The starting design was an 88-residue minibinder that sat against a largely helical face of a glyoxalase-related protein domain-containing protein from Enterobacterales. Nothing here rests on experiment: every structure and every effect on binding was computed.

Target (possibly one domain of the protein): MSHTENNDNLLCTRIEALKLTAVQDSIKQVITGFVVEGQLDITQLKLHAHLLRKKLQAEGTTLKTTHAQELVACKHGFRNWQAAIVGLKP

Starting design: MRYYGFDEDSGMLYFSADSAEEFVRKMLEYVYVEEDGRSPEEEAVELLRRGDMDVAIGYSEEEALNASEEEMRRVVRELERILRRLAQ

Folding the sequences together gives this model.
């Protein structure tokens, strides 16, 4: 419960840092719908970043690959994509 | 002195490293290769060429953020040379 609140704060802070506040609601609606199957791993985060980009593009918003990666990392409580890579090493 | 990778639009730091070789290793881990299967080295070169990430050298994050375009292009050329060697 509390780590979920920390992750939401982290995600919102990253959205602001990346200058994406205009599409914040769309990002949050899409990203909260992603489901992790089994153990969280970097392959799933890469897929979620791809899906985030596709779904926003369908709504008329182009999201950079680097931004999508940073956002999915923050959703899971990583400070950035680099931290997710390190933390999810097998 | 460190190598820094910044978001071109916002100035947000992606990562930094103590050497060009370490920076390239972090780049290769960073890049997402989409379904069609470009190599990580090729994707990293495209990341630099698209300008999605500004790269610079500095004694601090702040100094690196103020690097000139020419300084940044020199760093890009250095990193591309390393990446292309790894891709062969």
């Amino acid at each position: 419960m509390s780590h979920t609140e920390n992750n939401d704060n982290l995600l919102c802070t990253r959205i602001e840092a990346l200058k994406l506040t205009a599409v914040q609601d769309s990002i949050k609606q899409v990203i909260t719908g992603f489901v992790v199957e089994g153990q969280l791993d970097i392959t799933q985060l890469k897929l979620h970043a791809h899906l985030l980009r596709k779904k926003l593009q369908a709504e008329g918003t182009t999201l950079k690959t680097t931004h999508a990666q940073e956002l999915v990392a923050c959703k899971h409580g990583f400070r950035n994509w680099q931290a997710a890579i390190v933390g999810l090493k097998p | 002195m460190r190598y820094y990778g910044f978001d071109e639009d916002s100035g947000m730091l992606y990562f930094s490293a103590d050497s060009a070789e370490e920076f390239v290793r972090k780049m290769l881990e960073y890049v997402y290769v989409e379904e069609d299967g470009r190599s990580p080295e090729e994707e990293a070169v495209e990341l630099l060429r698209r300008g999605d990430m500004d790269v610079a050298i500095g004694y601090s994050e702040e100094e690196a953020l103020n690097a000139s375009e020419e300084e940044m292009r020199r760093v890009v050329r250095e990193l591309e040379r390393i990446l292309r060697r790894l891709a062969q």

The binder's first two strands and their connecting loop lay against a target patch that included L18, K64, T66, H67 and E70. Its first helix and the following loop reached target W81, I85, K46 and H50. Each step mutated the parent sequence, meaning the best design up to that point, and was compared with it.

Step 1 was Y14E, in the binder's second strand, where the tyrosine hydrogen-bonded to target T66 and rested against T66 and E70. Relative to the parent sequence, Y14E made the predicted interaction weaker. The variant could not be placed reliably on the target. Glutamate probably gave up the ring's packing while bringing a negative charge near target E70.

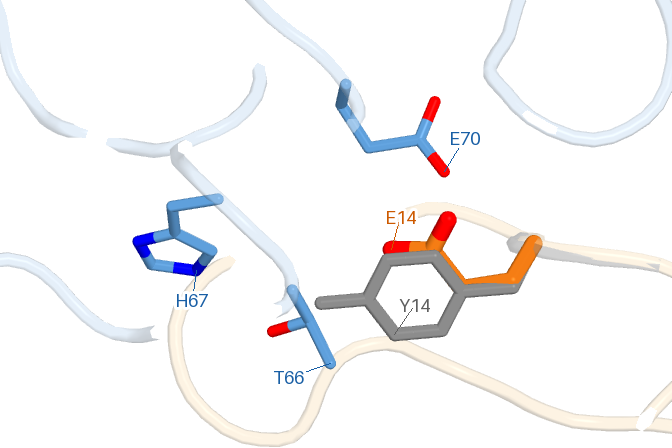
Y14E is laid onto the parent's pose, with the old side chain in gray, the new one in orange and target T66, H67 and E70 in blue. Each close-up shows one of several predicted models, with close polar atoms joined by dashes; only those that persist from model to model count as bonds in the text.

Step 2, D9R, replaced a binder loop aspartate that formed a salt bridge with target K64. In this variant, predicted recognition of the target was poorer. No dependable binding mode emerged, plausibly because reversing the charge turned attraction to the lysine into repulsion.

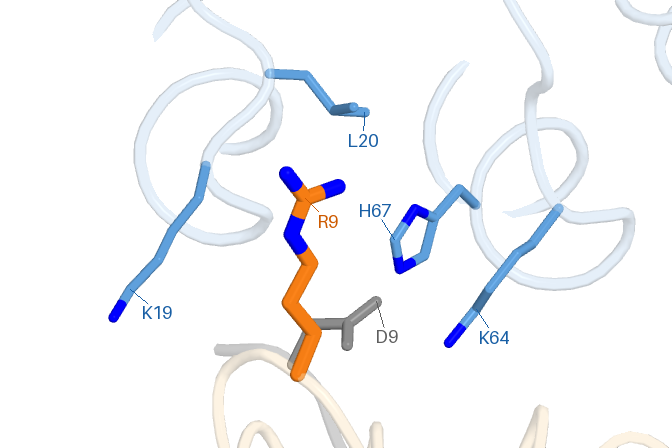
D9R is shown with target K19, L20, K64 and H67.

Step 3 introduced Y30L into the binder's first helix. The tyrosine lay against target T66 and W81 and hydrogen-bonded to E70, while its backbone bonded to Q69 and W81. With Y30L, predicted binding went down. The pose was uncertain, but leucine may have been a poor substitute for a broad aromatic ring beside the tryptophan.

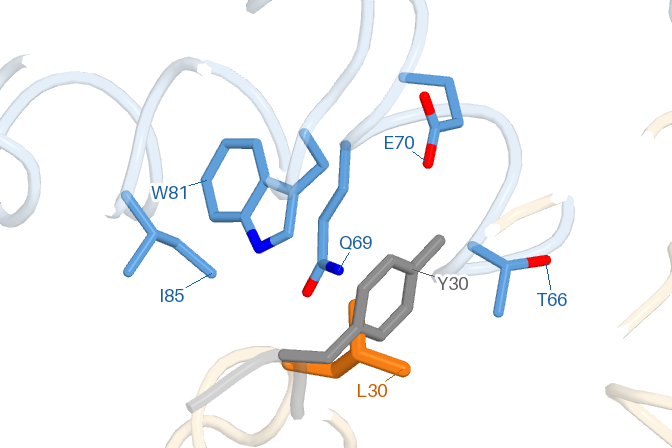
Y30L is laid onto the parent's pose beside target T66, Q69, E70, W81 and I85.

Step 4, M12V, changed a binder loop methionine that touched target R14, L18 and E70. Its effect was to boost predicted binding greatly, and the variant became the parent sequence. Valine settled against target A17 and L18. Elsewhere, binder D52 gained hydrogen bonds to target T65, although binder E29 left target I85 and binder R50 approached the like-charged target R53. A compact hydrophobic side chain probably suited this patch and let the binder seat differently.

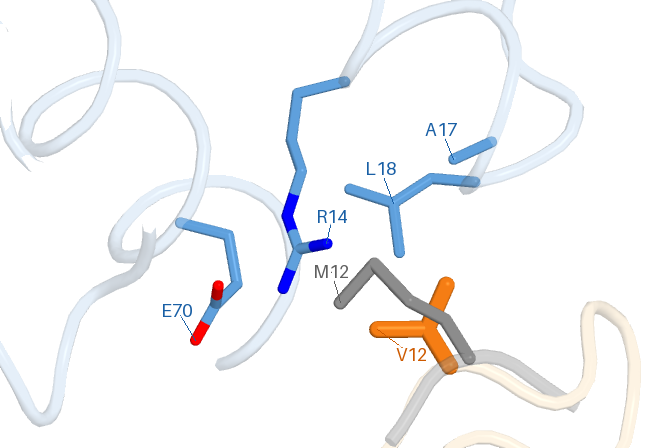
M12V is shown with target R14, A17, L18 and E70.

Step 5, Y14S, returned to the binder tyrosine that contacted target T66 and E70. The modeled complex suggested that Y14S loosened binding considerably. No reliable placement was found. Serine retained a hydroxyl, but presumably had neither the reach nor the packing surface of tyrosine.

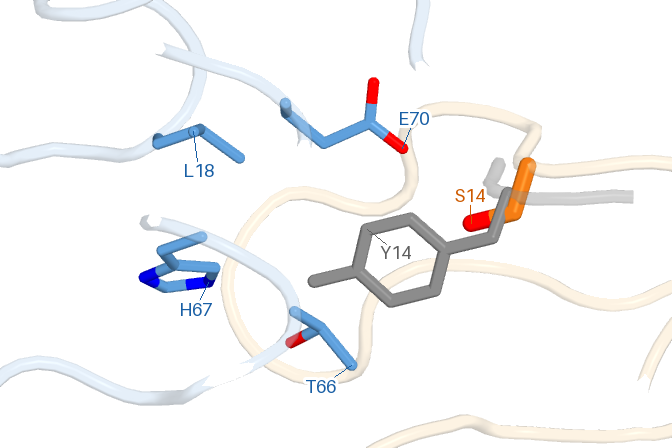
Y14S is shown with target L18, T66, H67 and E70.

Step 6 was D7R, in the binder's first strand. The aspartate formed a salt bridge with target K64 and both touched and hydrogen-bonded to target H67. Introduced into the binder, D7R severely compromised the predicted affinity. The complex was poorly defined, and a long, positive side chain seemed ill suited to a site beside a lysine.

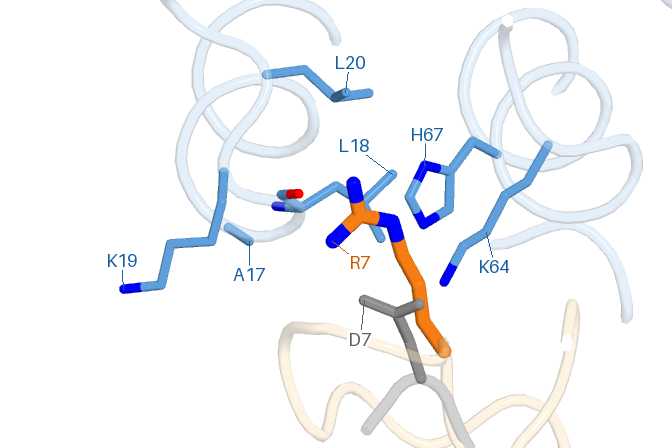
D7R is laid onto the parent's pose beside target A17, L18, K19, L20, K64 and H67.

Step 7, D52Y, altered a binder loop residue that leaned on target K64, hydrogen-bonded to the side chain and backbone of T65, and bonded through its own backbone to T66. Against the parent sequence, D52Y made the computed interaction much weaker. Tyrosine kept only the K64 contact, and binder M53 came away from target T66. New packing by binder D7 and L47 apparently could not make up for the lost hydrogen bonds.

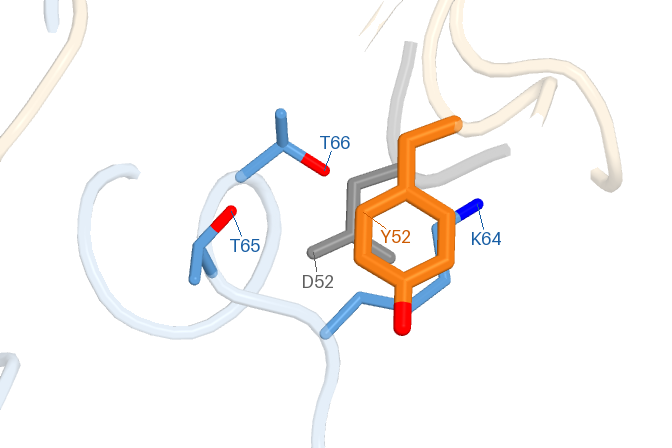
D52Y is shown with target K64, T65 and T66.

Step 8 made R50K in the binder's second helix, where the arginine hydrogen-bonded to target T65 and lay near the positive target R53. Recognition of the target was predicted to be poorer in this variant. Lysine made no persistent contact. Because the charge was unchanged, the reach and hydrogen bonding of arginine were the likelier difference.

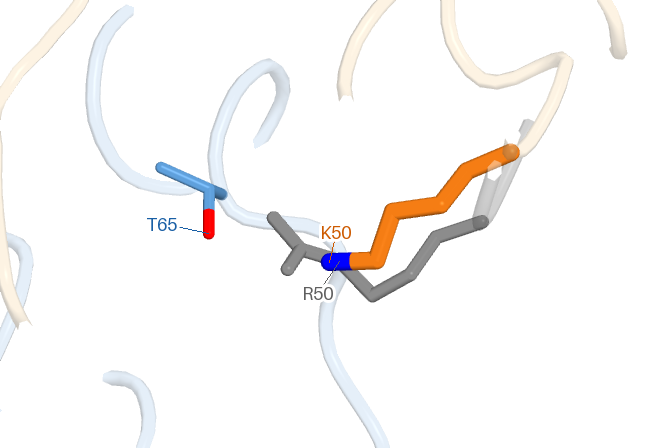
R50K is shown with target T65.

Step 9, E29F, replaced a glutamate in the binder's first helix that paired with target K89. Computed binding fell with this mutation. Phenylalanine lay against target I85, but the salt bridge was gone and binder E34 lost contact with target H50. The hydrophobic contact appeared to be worth less than what it displaced.

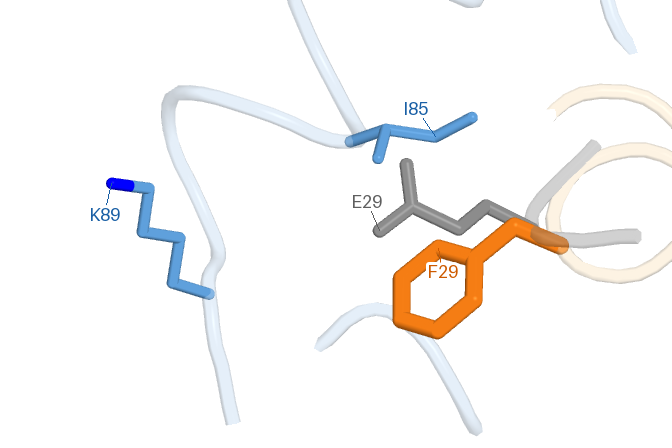
E29F is shown with target I85 and K89.

Step 10 was L47M, at a leucine in the binder's second helix that only grazed target T65 and T66. L47M raised predicted binding and joined M12V in the parent sequence. Methionine made contact with target T65, perhaps because its flexible, unbranched chain reached further. Binder E29 also engaged target W81 and I85, and binder Y32 met the target's own L47. Binder Y30 meanwhile lost its T66 contact and its hydrogen bonds to target E70 and W81, so the gain may have reflected a wider adjustment.

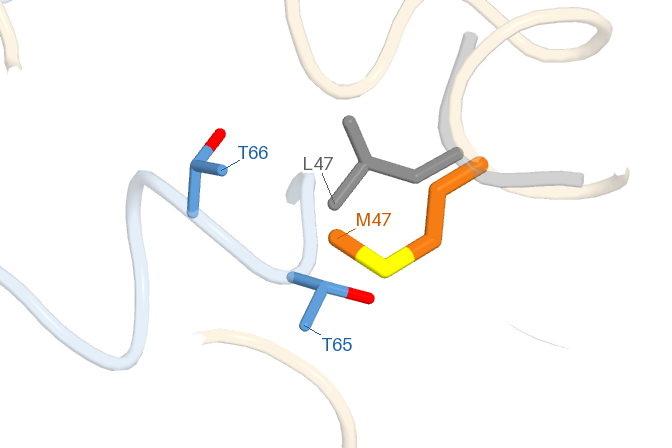
L47M is shown with target T65 and T66.

Step 11, Y30T, replaced the binder tyrosine that now rested on target Q69 and W81, with a backbone hydrogen bond to Q69. Modeling suggested that Y30T loosened binding greatly. Threonine kept that backbone bond and both touched and hydrogen-bonded to W81, but no longer lay against Q69. Binder M47 and G51 also lost their contacts with target T65 and K64, respectively. Together with Y30L, this pointed to a need for the large aromatic ring.

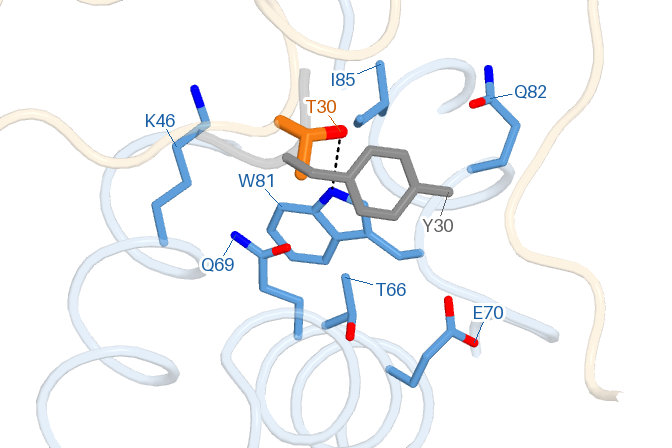
Y30T is shown with target K46, T66, Q69, E70, W81, Q82 and I85.

Step 12, D7E, lengthened the binder's acidic side chain at target K64 and H67. The mutation gave a predicted affinity that was badly compromised, and the variant had no trustworthy pose. Negative charge alone was apparently insufficient, and the extra methylene may have misplaced the carboxylate between its partners.

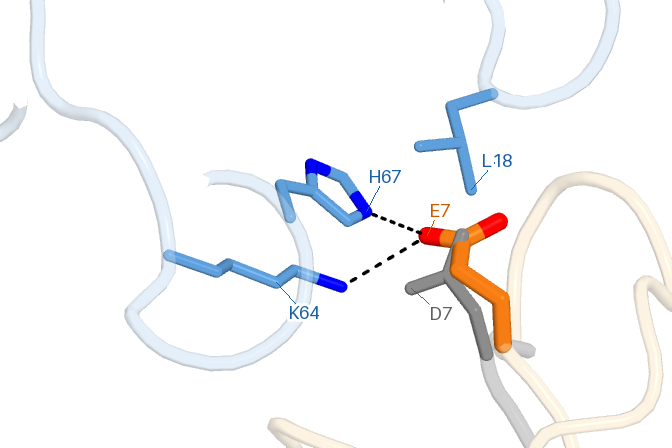
D7E is shown with target L18, K64 and H67.

Step 13 made V75I in the binder's fourth helix, where the valine had no lasting contact with the target. The predicted interaction was neither appreciably stronger nor weaker, and the parent sequence was retained. Isoleucine likewise stayed clear of the target, as expected for a position away from the interface.

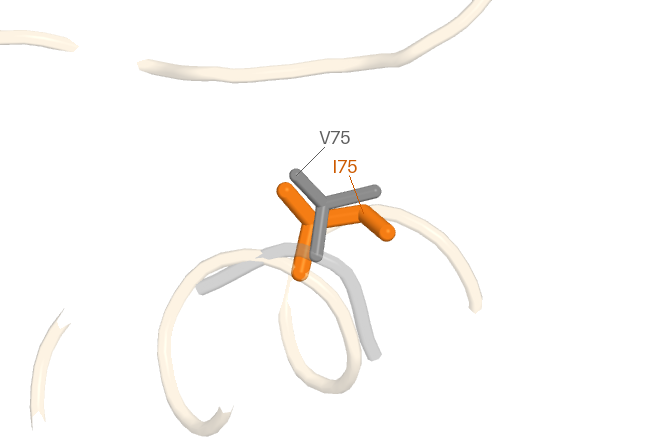
V75I is shown with no target residue close enough to draw.

Step 14, Y14R, exchanged the binder tyrosine on target T66 and E70 for a basic residue. In this variant, modeled recognition of the target was far poorer, and its position could not be established. Although arginine might have paired with E70, acidic, small polar and basic replacements had now all fared worse, suggesting that the site favored the shape of tyrosine.

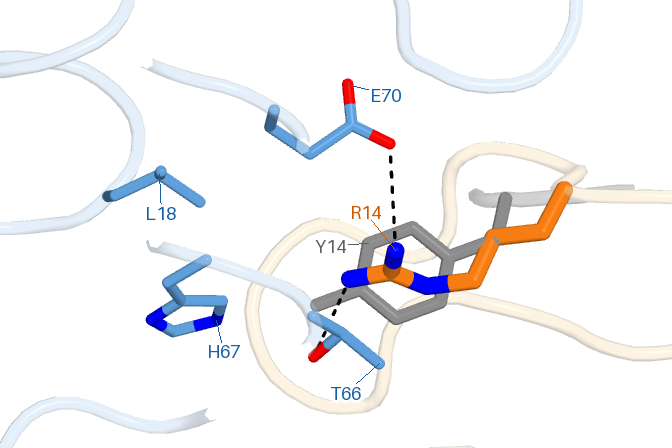
Y14R is shown with target L18, T66, H67 and E70.

Step 15 was M47R, at the binder methionine lying against target T65. With M47R, predicted binding dropped sharply. Arginine still touched T65 and added a hydrogen bond to target Q69, and binder Y30 regained its earlier contacts. However, binder E29, Y32 and E34 lost contacts with target W81, L47 and H50, respectively. This mixed exchange did not explain so large a drop, though placing a charge in the interface may have been costly.

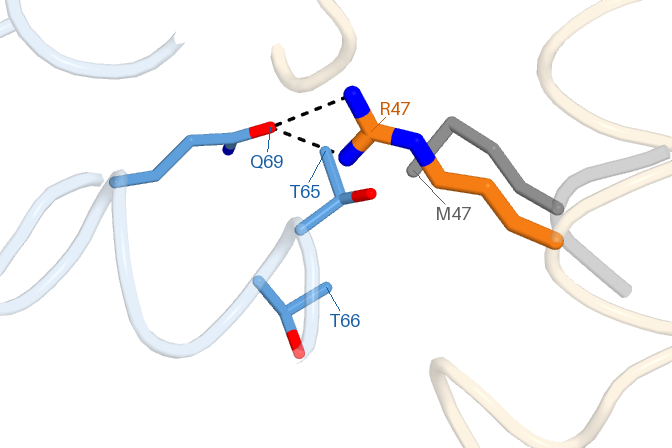
M47R is shown with target T65, T66 and Q69.

Step 16, D7L, put a hydrophobic residue in place of the binder aspartate that engaged target K64 and H67. Once introduced, it left the computed affinity greatly reduced. Leucine lay instead against target L18, T66 and E70. Binder E8 took over the K64 salt bridge from D9, binder Y14 reached target Q69 and W81, and binder S10 and V12 lost contacts with target L18 and A17. Taken with D7R and D7E, this shift suggested that a short acidic side chain held the strands in position.

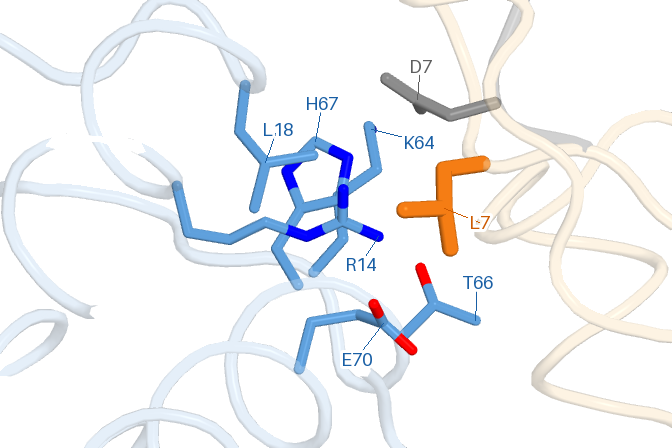
D7L is shown with target R14, L18, K64, T66, H67 and E70.

The best design overall was M12V/L47M, which had a confidently modeled interface and was predicted to bind far better than the starting design.

Final design: MRYYGFDEDSGVLYFSADSAEEFVRKMLEYVYVEEDGRSPEEEAVEMLRRGDMDVAIGYSEEEALNASEEEMRRVVRELERILRRLAQ

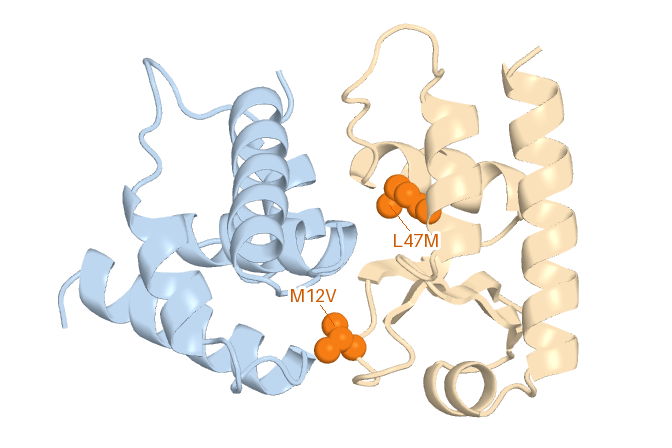
The whole final complex is shown with the target in pale blue, the binder in pale orange and the M12V/L47M side chains as orange spheres.

Against this target, the predictions favored acidic binder residues facing the lysines: aspartate specifically at position 7 for target K64 and H67, D9 for K64, and E29 for K89. They favored tyrosines at binder positions 14 and 30, covering target T66 and E70 and target Q69 and W81, respectively. Hydrophobic contacts did best with a compact valine at binder position 12, against target A17 and L18, and a flexible, uncharged methionine at 47, against target T65. Binder D52 supplied hydrogen bonds to target T65 and T66, and arginine was preferred to lysine at binder position 50. The predictions argued against reversing or removing these acidic charges, lengthening D7, giving up either aromatic ring, or placing arginine at position 47.